Nanobody edits against the ribonuclease P protein component from Acidobacteriota

Target sequence: MRRRADFQRVYREGRKAVGRFVVVFAQTGEIGVRIGITASRRIGGAVVRNRARRRIRALVRQMEGTLANLHGEVVVNVRRGCAEAPWDLLVRDFAECLAKAVGRRGSPGG

Starting nanobody (VHH) sequence: QVQLVESGGGLVQAGGSLRLSCAASGSISNIPNVGWYRQAPGKQRELVAAILLDRPANYADSVKGRFTLSRDNAKNTVYLQMNSLKPEDTAVYYCNVFRNRNYWGQGTQVTVSS

Backbone model:
């Protein structure tokens, strides 16, 4: 799910949770799980963006079991500060955003 | 730094119930993810149930309605109540905690006879 068209669908149709260091978009799908990570140039230069992506990939890998059970699409948009955030704060921020974005019963209108 | 000890496994007839416990060496409140996995002979390890922070528990489709994940933060313990057990639930069950990395218990065997 690194293609721009796939990201646009999740952005428009998925649930969104805004955190301190990330924004998480999630939409349930039919088969498997697909995870995208984006970092706009506004958060910093290439080194900063690559470090932020690497840190989020590590979190995704550590939570692979829960994410695999999602059966859908997740896009993580990196915010300013993600590359430098203390690891424990980044972990908490990501988990909170993920929980909000994948919670179907807690979606808008509920 | 987190040690996990599972207990409560055993042999049970189909339709029976078991309650698994996982004692943690430290606080499990505000932990990003706590839950249970299982691995049957010849199969890959799979998620059974997990609690993401303070959200309601999430369950694998194969166990929804039969298993209930809960926790007691005062005792630093996670529970898996398993009802209406089937032979296909036979597996080693592992407690898992993700704090800043994944921690795993040694597992407890659950065997469901027909």
């Amino acid at each position: 799910m690194r293609r721009r068209a796939d990201f646009q669908r999740v952005y428009r149709e998925g649930r969104k949770a805004v955190g301190r260091f990330v924004v998480v978009f999630a939409q349930t799908g039919e088969i498997g799980v697909r995870i995208g990570i984006t970092a706009s140039r506004r958060i910093g230069g290439a080194v900063v963006r690559n470090r932020a992506r690497r840190r989020i990939r590590a979190l995704v890998r550590q939570m692979e079991g829960t994410l695999a059970n999602l059966h859908g699409e997740v896009v993580v948009n990196v915010r300013r500060g993600c590359a430098e955030a203390p690891w424990d704060l980044l972990v908490r921020d990501f988990a909170e955003c993920l929980a909000k974005a994948v919670g179907r019963r807690g979606s808008p209108g509920g | 730094q987190v040690q996990l000890v599972e207990s409560g496994g055993g042999l049970v007839q189909a339709g029976g119930s078991l309650r698994l416990s996982c004692a943690a060496s430290g606080s499990i409140s505000n932990i990003p993810n706590v839950g249970w996995y299982r691995q049957a002979p010849g199969k890959q390890r799979e998620l059974v149930a997990a609690i993401l922070l303070d959200r309601p528990a999430n369950y694998a489709d194969s166990v929804k309605g039969r298993f209930t994940l809960s926790r007691d933060n005062a005792k630093n313990t996670v529970y898996l109540q398993m009802n209406s057990l089937k032979p296909e639930d036979t597996a080693v069950y592992y407690c898992n905690v993700f704090r800043n990395r994944n921690y795993w218990g040694q597992g407890t065997q659950v065997t469901v006879s027909s």

Residues are numbered sequentially along each chain, not by an antibody scheme. All structures and outcomes here were computed, and none was measured.

The site was a mostly helical face of the target, formed by the stretches from Leu59 to Asn69 and from Trp87 into the loop around Gly103. The binder's CDR1 and CDR2 lay along the second stretch, its framework residues Tyr37 and Leu47 met the first, and its CDR3 reached both. Each mutant was compared with the parent, meaning the best design up to that point, beginning with the starting nanobody.

1. With N30A+N102L in place, the binder was predicted to fall far below the parent. Binder Asn30, in CDR1, had hydrogen-bonded to target Arg92 through both backbone and side chain, and binder Asn102, in CDR3, had bonded to the backbone of target Gln62. Neither Ala nor Leu has a side chain that can form such bonds. The mutant could not be placed reliably on the target, and the two edits could not be judged separately.

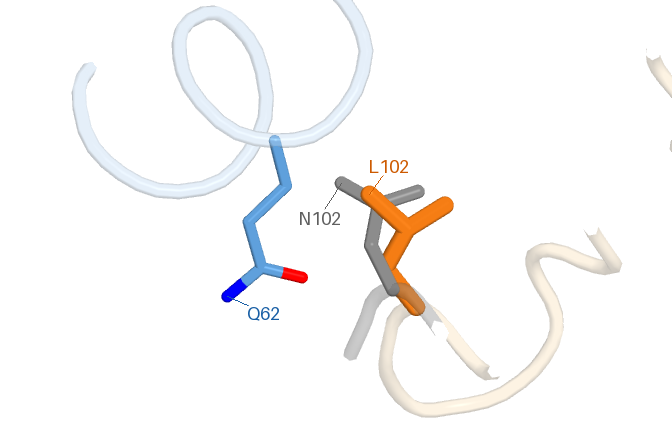
N102L beside target Gln62, with the old side chain in gray, the new one in orange and target residues in blue. Here and below, any dashes link polar atoms that lie close in one sampled model; the text follows the consensus of the predictions, so the two can differ.

2. R55K+R99N was expected to make the binder a much looser partner for the target. Binder Arg55, in CDR2, had rested against target Ala99, while binder Arg99, in CDR3, only grazed target Val91. Lys keeps the charge but lacks the broad guanidinium group, and Asn is shorter and neutral. No dependable binding mode emerged, which these modest contacts did not readily explain.

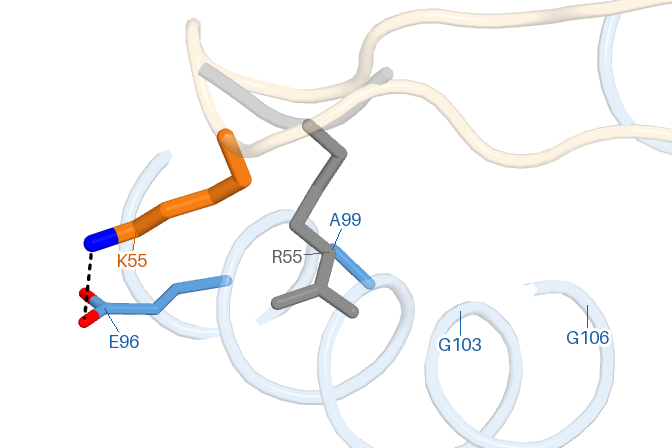
R55K with target Glu96, Ala99, Gly103 and Gly106.

3. L53E+R55S seemed to hurt predicted binding badly. Binder Leu53, in CDR2, had lain across target Arg92, Ala95 and Glu96, next to the contact between binder Arg55 and target Ala99. The mutant's position was uncertain. Glu may have brought a negative charge too close to target Glu96, and Ser may have been too short to cover Ala99.

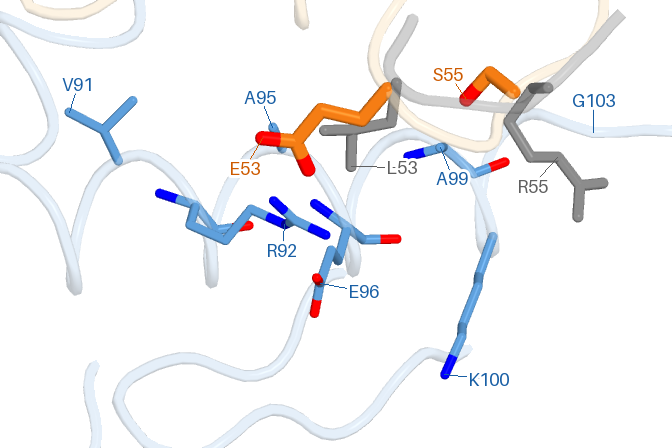
L53E+R55S laid onto the parent's pose, near target Arg92, Ala95, Glu96 and Ala99.

4. Carrying L52M+R101E, the binder greatly underperformed the parent in the prediction. Binder Leu52, in CDR2, had covered a nonpolar patch of target Ala95, Leu98 and Ala99, and binder Arg101, in CDR3, had just brushed target Gln62. No trustworthy complex formed. Either the more flexible Met or the charge reversal could have been responsible.

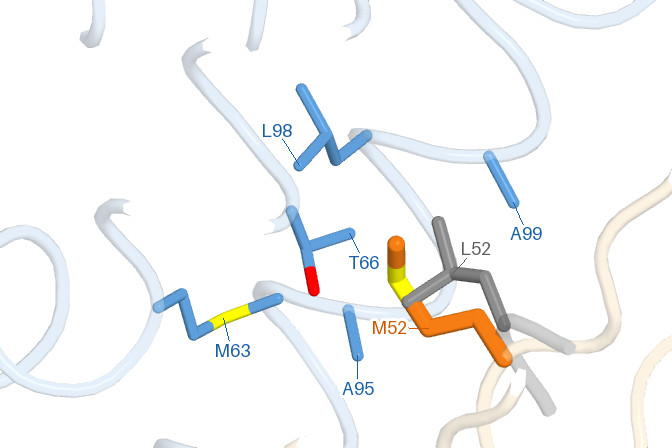
L52M with target Met63, Thr66, Ala95, Leu98 and Ala99.

5. N102H left the target with a far weaker predicted partner. The bond from binder Asn102 to the backbone of target Gln62 gave way to an interface too uncertain to describe. His can also donate a hydrogen bond, so the size and geometry of the Asn amide probably mattered. This edit stood alone, and it suggested that losing Asn102 could have been enough to account for mutant 1.

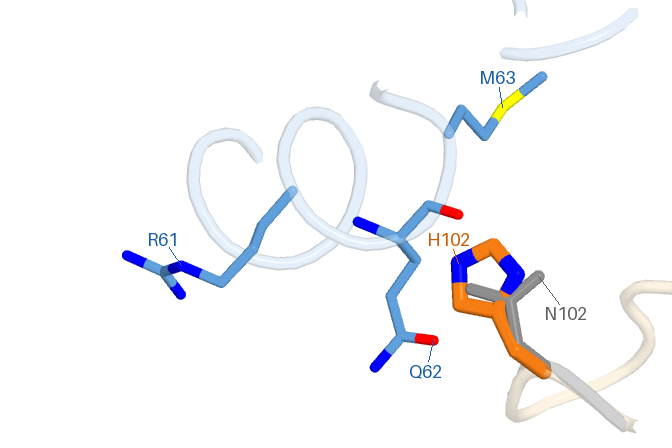
N102H laid onto the parent's pose, beside target Arg61, Gln62 and Met63.

6. Y59V probably hurt predicted binding. At this position on the edge of CDR2, both Tyr and Val made only glancing contact with target Asn69. Elsewhere, binder Pro32 lost target Val91, and binder Leu53 exchanged target Ala95 for Ala99. Removing the aromatic ring may have shifted how the loops sat on the helix.

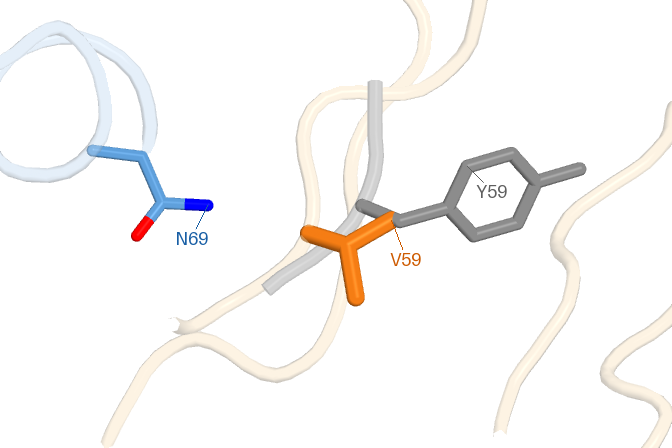
Y59V near target Asn69.

7. With V34L in place, the binder was predicted to outperform the parent. Neither Val nor Leu at this CDR1 position had a lasting contact with the target, but binder Arg55 gained one with target Val102. The benefit was therefore likely indirect, perhaps from the larger side chain adjusting the packing beneath the loops. V34L was carried forward into the new parent.

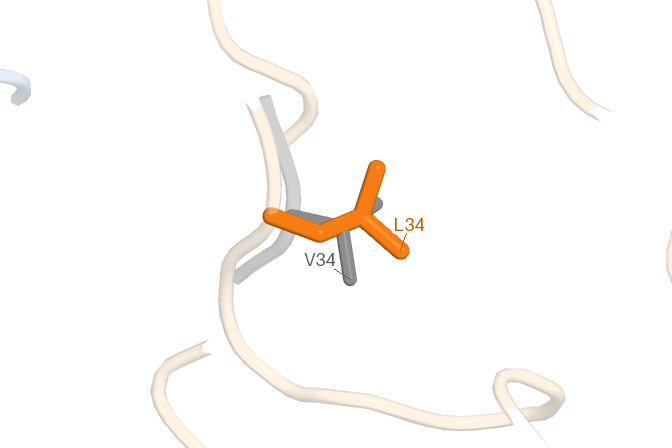
V34L, with no target residue close enough to be drawn.

8. L52E+F98V was expected to loosen the pairing greatly. In the new parent, binder Leu52 sat against target Leu98 and Ala99, and binder Phe98, in CDR3, nestled among target Leu59, Gln62, Met63 and Val91. The mutant found no convincing position. A charge on one nonpolar patch and a smaller side chain on the other were both plausible causes.

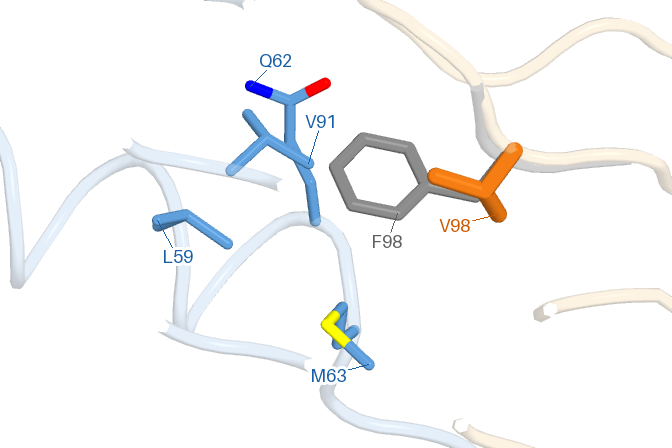
F98V laid onto the parent's pose, among target Leu59, Gln62, Met63 and Val91.

9. N30L+R55K appeared very damaging to predicted binding. Binder Asn30 had held target Arg92 through its backbone. Binder Arg55 had stretched along target Ala99 and Val102 and hydrogen-bonded to the backbone of Gly103. The mutant's arrangement was unresolved. Lys may have reproduced the reach and bonding of Arg poorly, in line with mutants 2 and 3, although Arg55 was never changed alone.

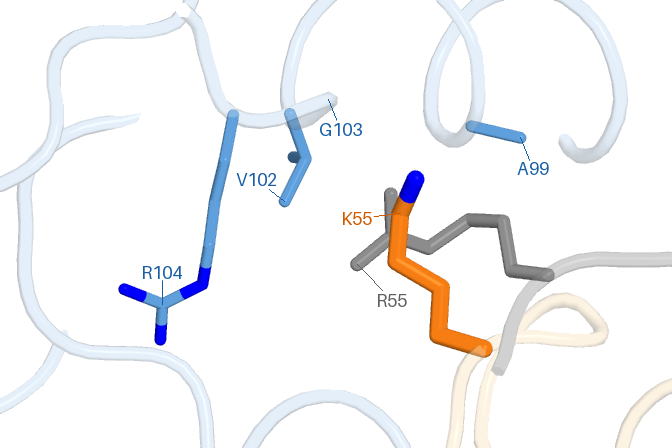
R55K with target Ala99, Val102, Gly103 and Arg104.

10. With N30E+L52Y, the binder's modelled binding dropped far below the parent's. The edits replaced binder Asn30, whose backbone had bonded to target Arg92, and binder Leu52, which had covered target Leu98 and Ala99. Glu might in principle pair with Arg92, but no reliable complex was obtained. Tyr may have been too bulky for a patch that suited Leu, though the Glu could also have contributed.

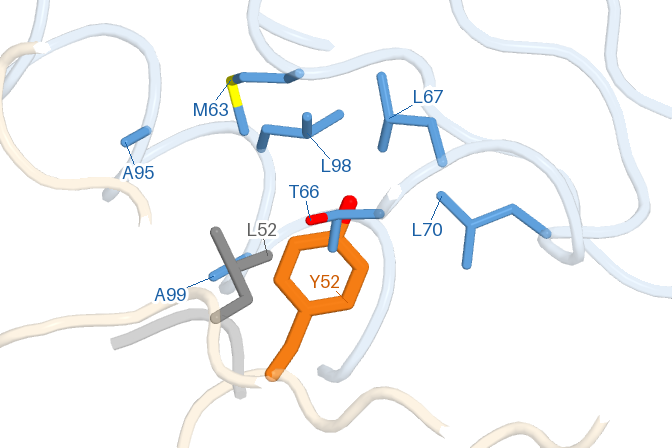
L52Y with target Met63, Thr66, Ala95, Leu98 and Ala99.

11. N58S made the binder a much looser partner in the prediction. Binder Asn58, in CDR2, had leaned against target Asn69, and with Ser the binder could not be positioned with any certainty. One peripheral contact hardly explained so large a loss. The Asn side chain may also have helped to shape CDR2.

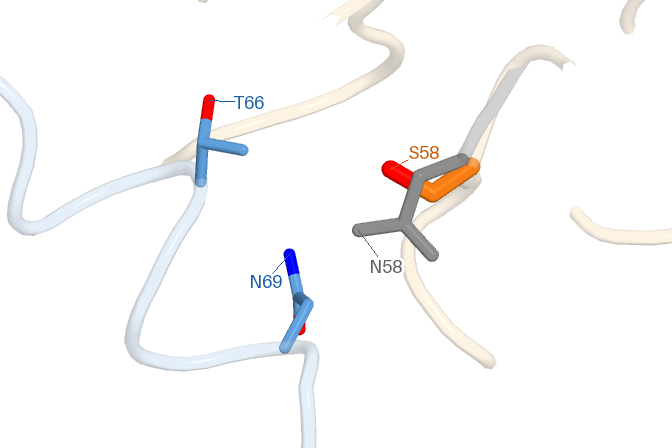
N58S laid onto the parent's pose, near target Thr66 and Asn69.

12. N100Y seemed to hurt predicted binding. Binder Asn100, in CDR3, had bonded to target Trp87 through its backbone. Tyr kept that bond and added contact with target Asp88, so the contacts did not explain the decline. The ring may have been awkward for the loop, and the extra contact brought no net gain.

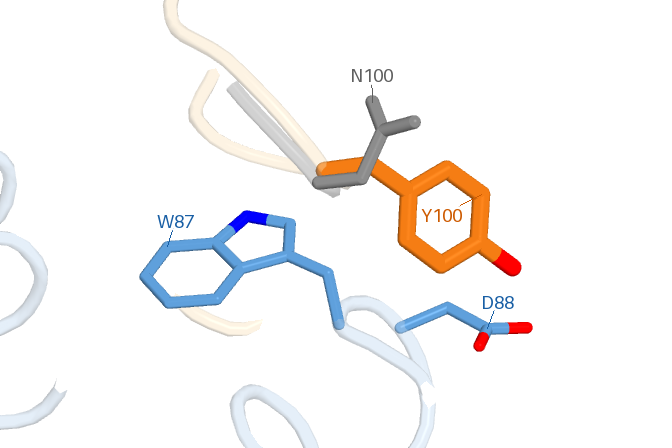
N100Y beside target Trp87 and Asp88.

13. With N58Q+F98W in place, the binder was predicted to trail the parent by a wide margin. Binder Asn58 had met target Asn69, and binder Phe98 had occupied the hollow lined by target Leu59, Gln62, Met63 and Val91. Both edits enlarged a side chain while keeping its general chemistry, yet no credible binding mode remained. Trp may have overfilled the hollow, but mutant 11 showed that a change at position 58 could be costly by itself.

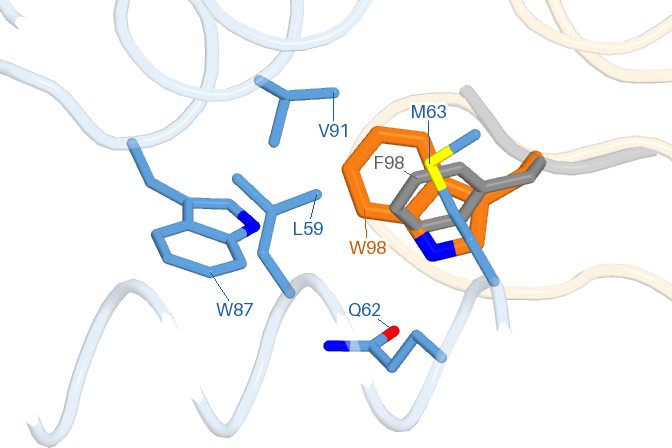
F98W laid onto the parent's pose, among target Leu59, Gln62, Met63, Trp87 and Val91.

14. L53M+N100A was expected to give the target a far looser partner. Binder Leu53 had rested on target Ala95 and Glu96, and the backbone of binder Asn100 had bonded to target Trp87. Met is still nonpolar and Ala retains the backbone groups, so the old contacts offered no clear reason why the mutant's placement became unreliable.

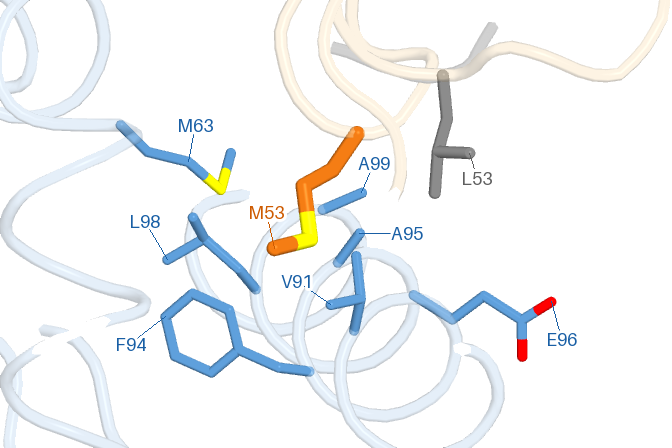
L53M laid onto the parent's pose, near target Val91, Ala95, Glu96 and Ala99.

15. L53I+N102S looked strongly harmful to predicted binding, and the complex was poorly defined. Ile moved the branch point of binder Leu53, which had lain on target Ala95 and Glu96. Ser shortened binder Asn102, which had reached the backbone of target Gln62. The result fitted a need for Asn at 102, as in mutants 1 and 5, and left the effect of Ile unknown.

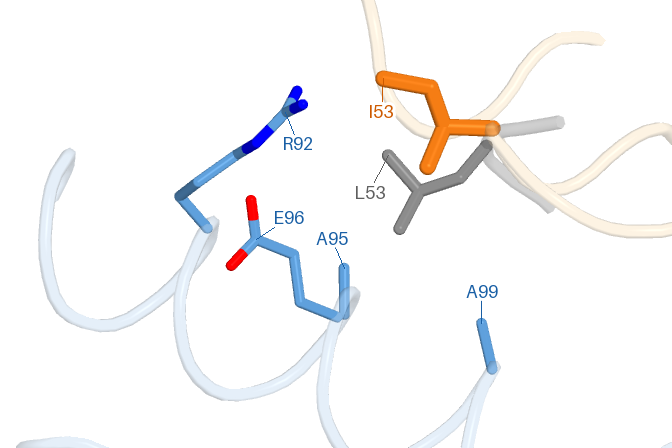
L53I laid onto the parent's pose, near target Arg92, Ala95, Glu96 and Ala99.

16. With P32V+A50S in place, the binder outperformed the parent in the prediction. In CDR1, binder Pro32 had touched target Val91 and Ala95, whereas Val touched only Ala95. In CDR2, Ser50 skimmed target Thr66 as Ala had. Binder Asn30 also lost its backbone bond to target Arg92, and binder Asn33 lost contact with target Met63, so the contacts did not explain the gain. Removing Pro may have let CDR1 relax, but neither edit was tested alone. Both joined V34L in the new parent.

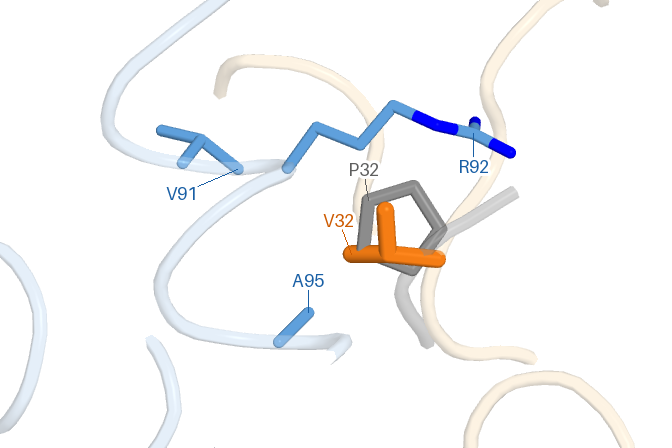
P32V with target Val91, Arg92 and Ala95.

17. F98S made the binder a looser predicted partner. Ser formed a hydrogen bond to target Gln62 but gave up the packing of binder Phe98 against target Leu59, Gln62, Met63 and Val91. This single edit suggested that filling the largely nonpolar hollow was worth more than a polar bond at its edge.

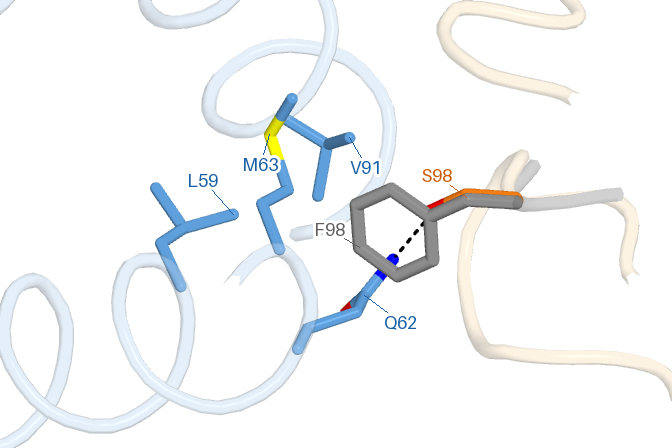
F98S among target Leu59, Gln62, Met63 and Val91.

18. V32W seemed to hurt predicted binding severely. Binder Val32 had touched only target Ala95, while Trp spread over target Val91, Arg92, Ala95 and Glu96. Across the interface, binder Tyr37 lost its contact with target Gly65. The large ring may have propped the binder away from the other helix, where the compact Pro and Val had allowed a close approach.

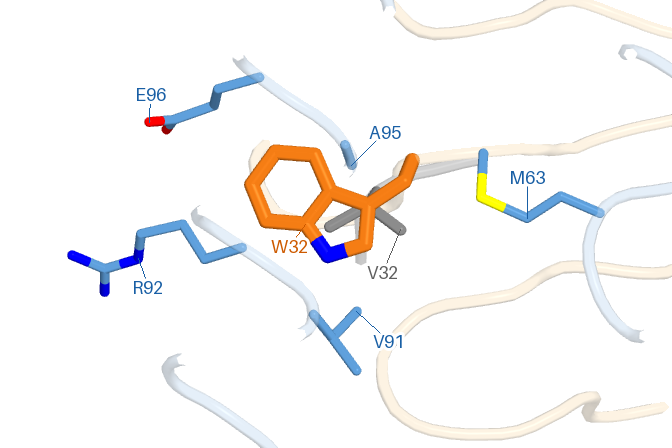
V32W with target Met63, Val91, Arg92, Ala95 and Glu96.

The best design was mutant 16, which carried P32V+V34L+A50S. It was predicted to bind far better than the starting nanobody, with moderate confidence in the modelled interface.

Final sequence: QVQLVESGGGLVQAGGSLRLSCAASGSISNIVNLGWYRQAPGKQRELVASILLDRPANYADSVKGRFTLSRDNAKNTVYLQMNSLKPEDTAVYYCNVFRNRNYWGQGTQVTVSS

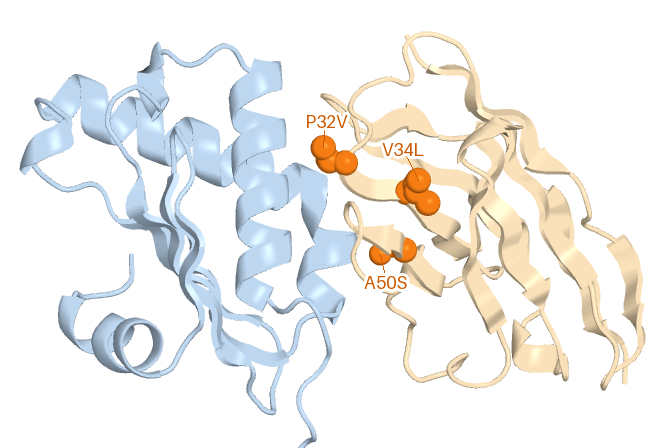
The final complex, with the target in pale blue, the binder in pale orange and the side chains that differ from the start as orange spheres.

The predictions favored a binder that covered this target's nonpolar patches with closely fitting side chains. Binder Phe98 filled the hollow at target Leu59, Gln62, Met63 and Val91. Binder Leu52 and Leu53 covered the helix from target Ala95 to Ala99, and Arg55 continued to target Val102 and the backbone of Gly103. Support for keeping these CDR2 residues came only from paired edits. Binder position 32 suited a compact side chain against target Ala95, and Leu at 34 helped without a steady contact of its own.

Around this core, the predictions favored Asn at binder position 102, bonded to the backbone of target Gln62, and Asn at 58, near target Asn69. Binder Asn33 bonded to target Thr66, and the backbone of binder Asn100 to target Trp87. Framework Tyr37 and Leu47 lay against target Gly65, with Leu47 also reaching Asn69. The bond from binder Asn30 to target Arg92 appeared dispensable.

The changes to avoid, by these predictions, were bulky aromatics at binder positions 32 and 100, a small polar residue at 98, replacement of Asn58 or Asn102, and probably Val in place of Tyr59. Added contacts and conservative substitutions were no guarantee of better predicted binding, and the gains came from small changes that left the central packing in place.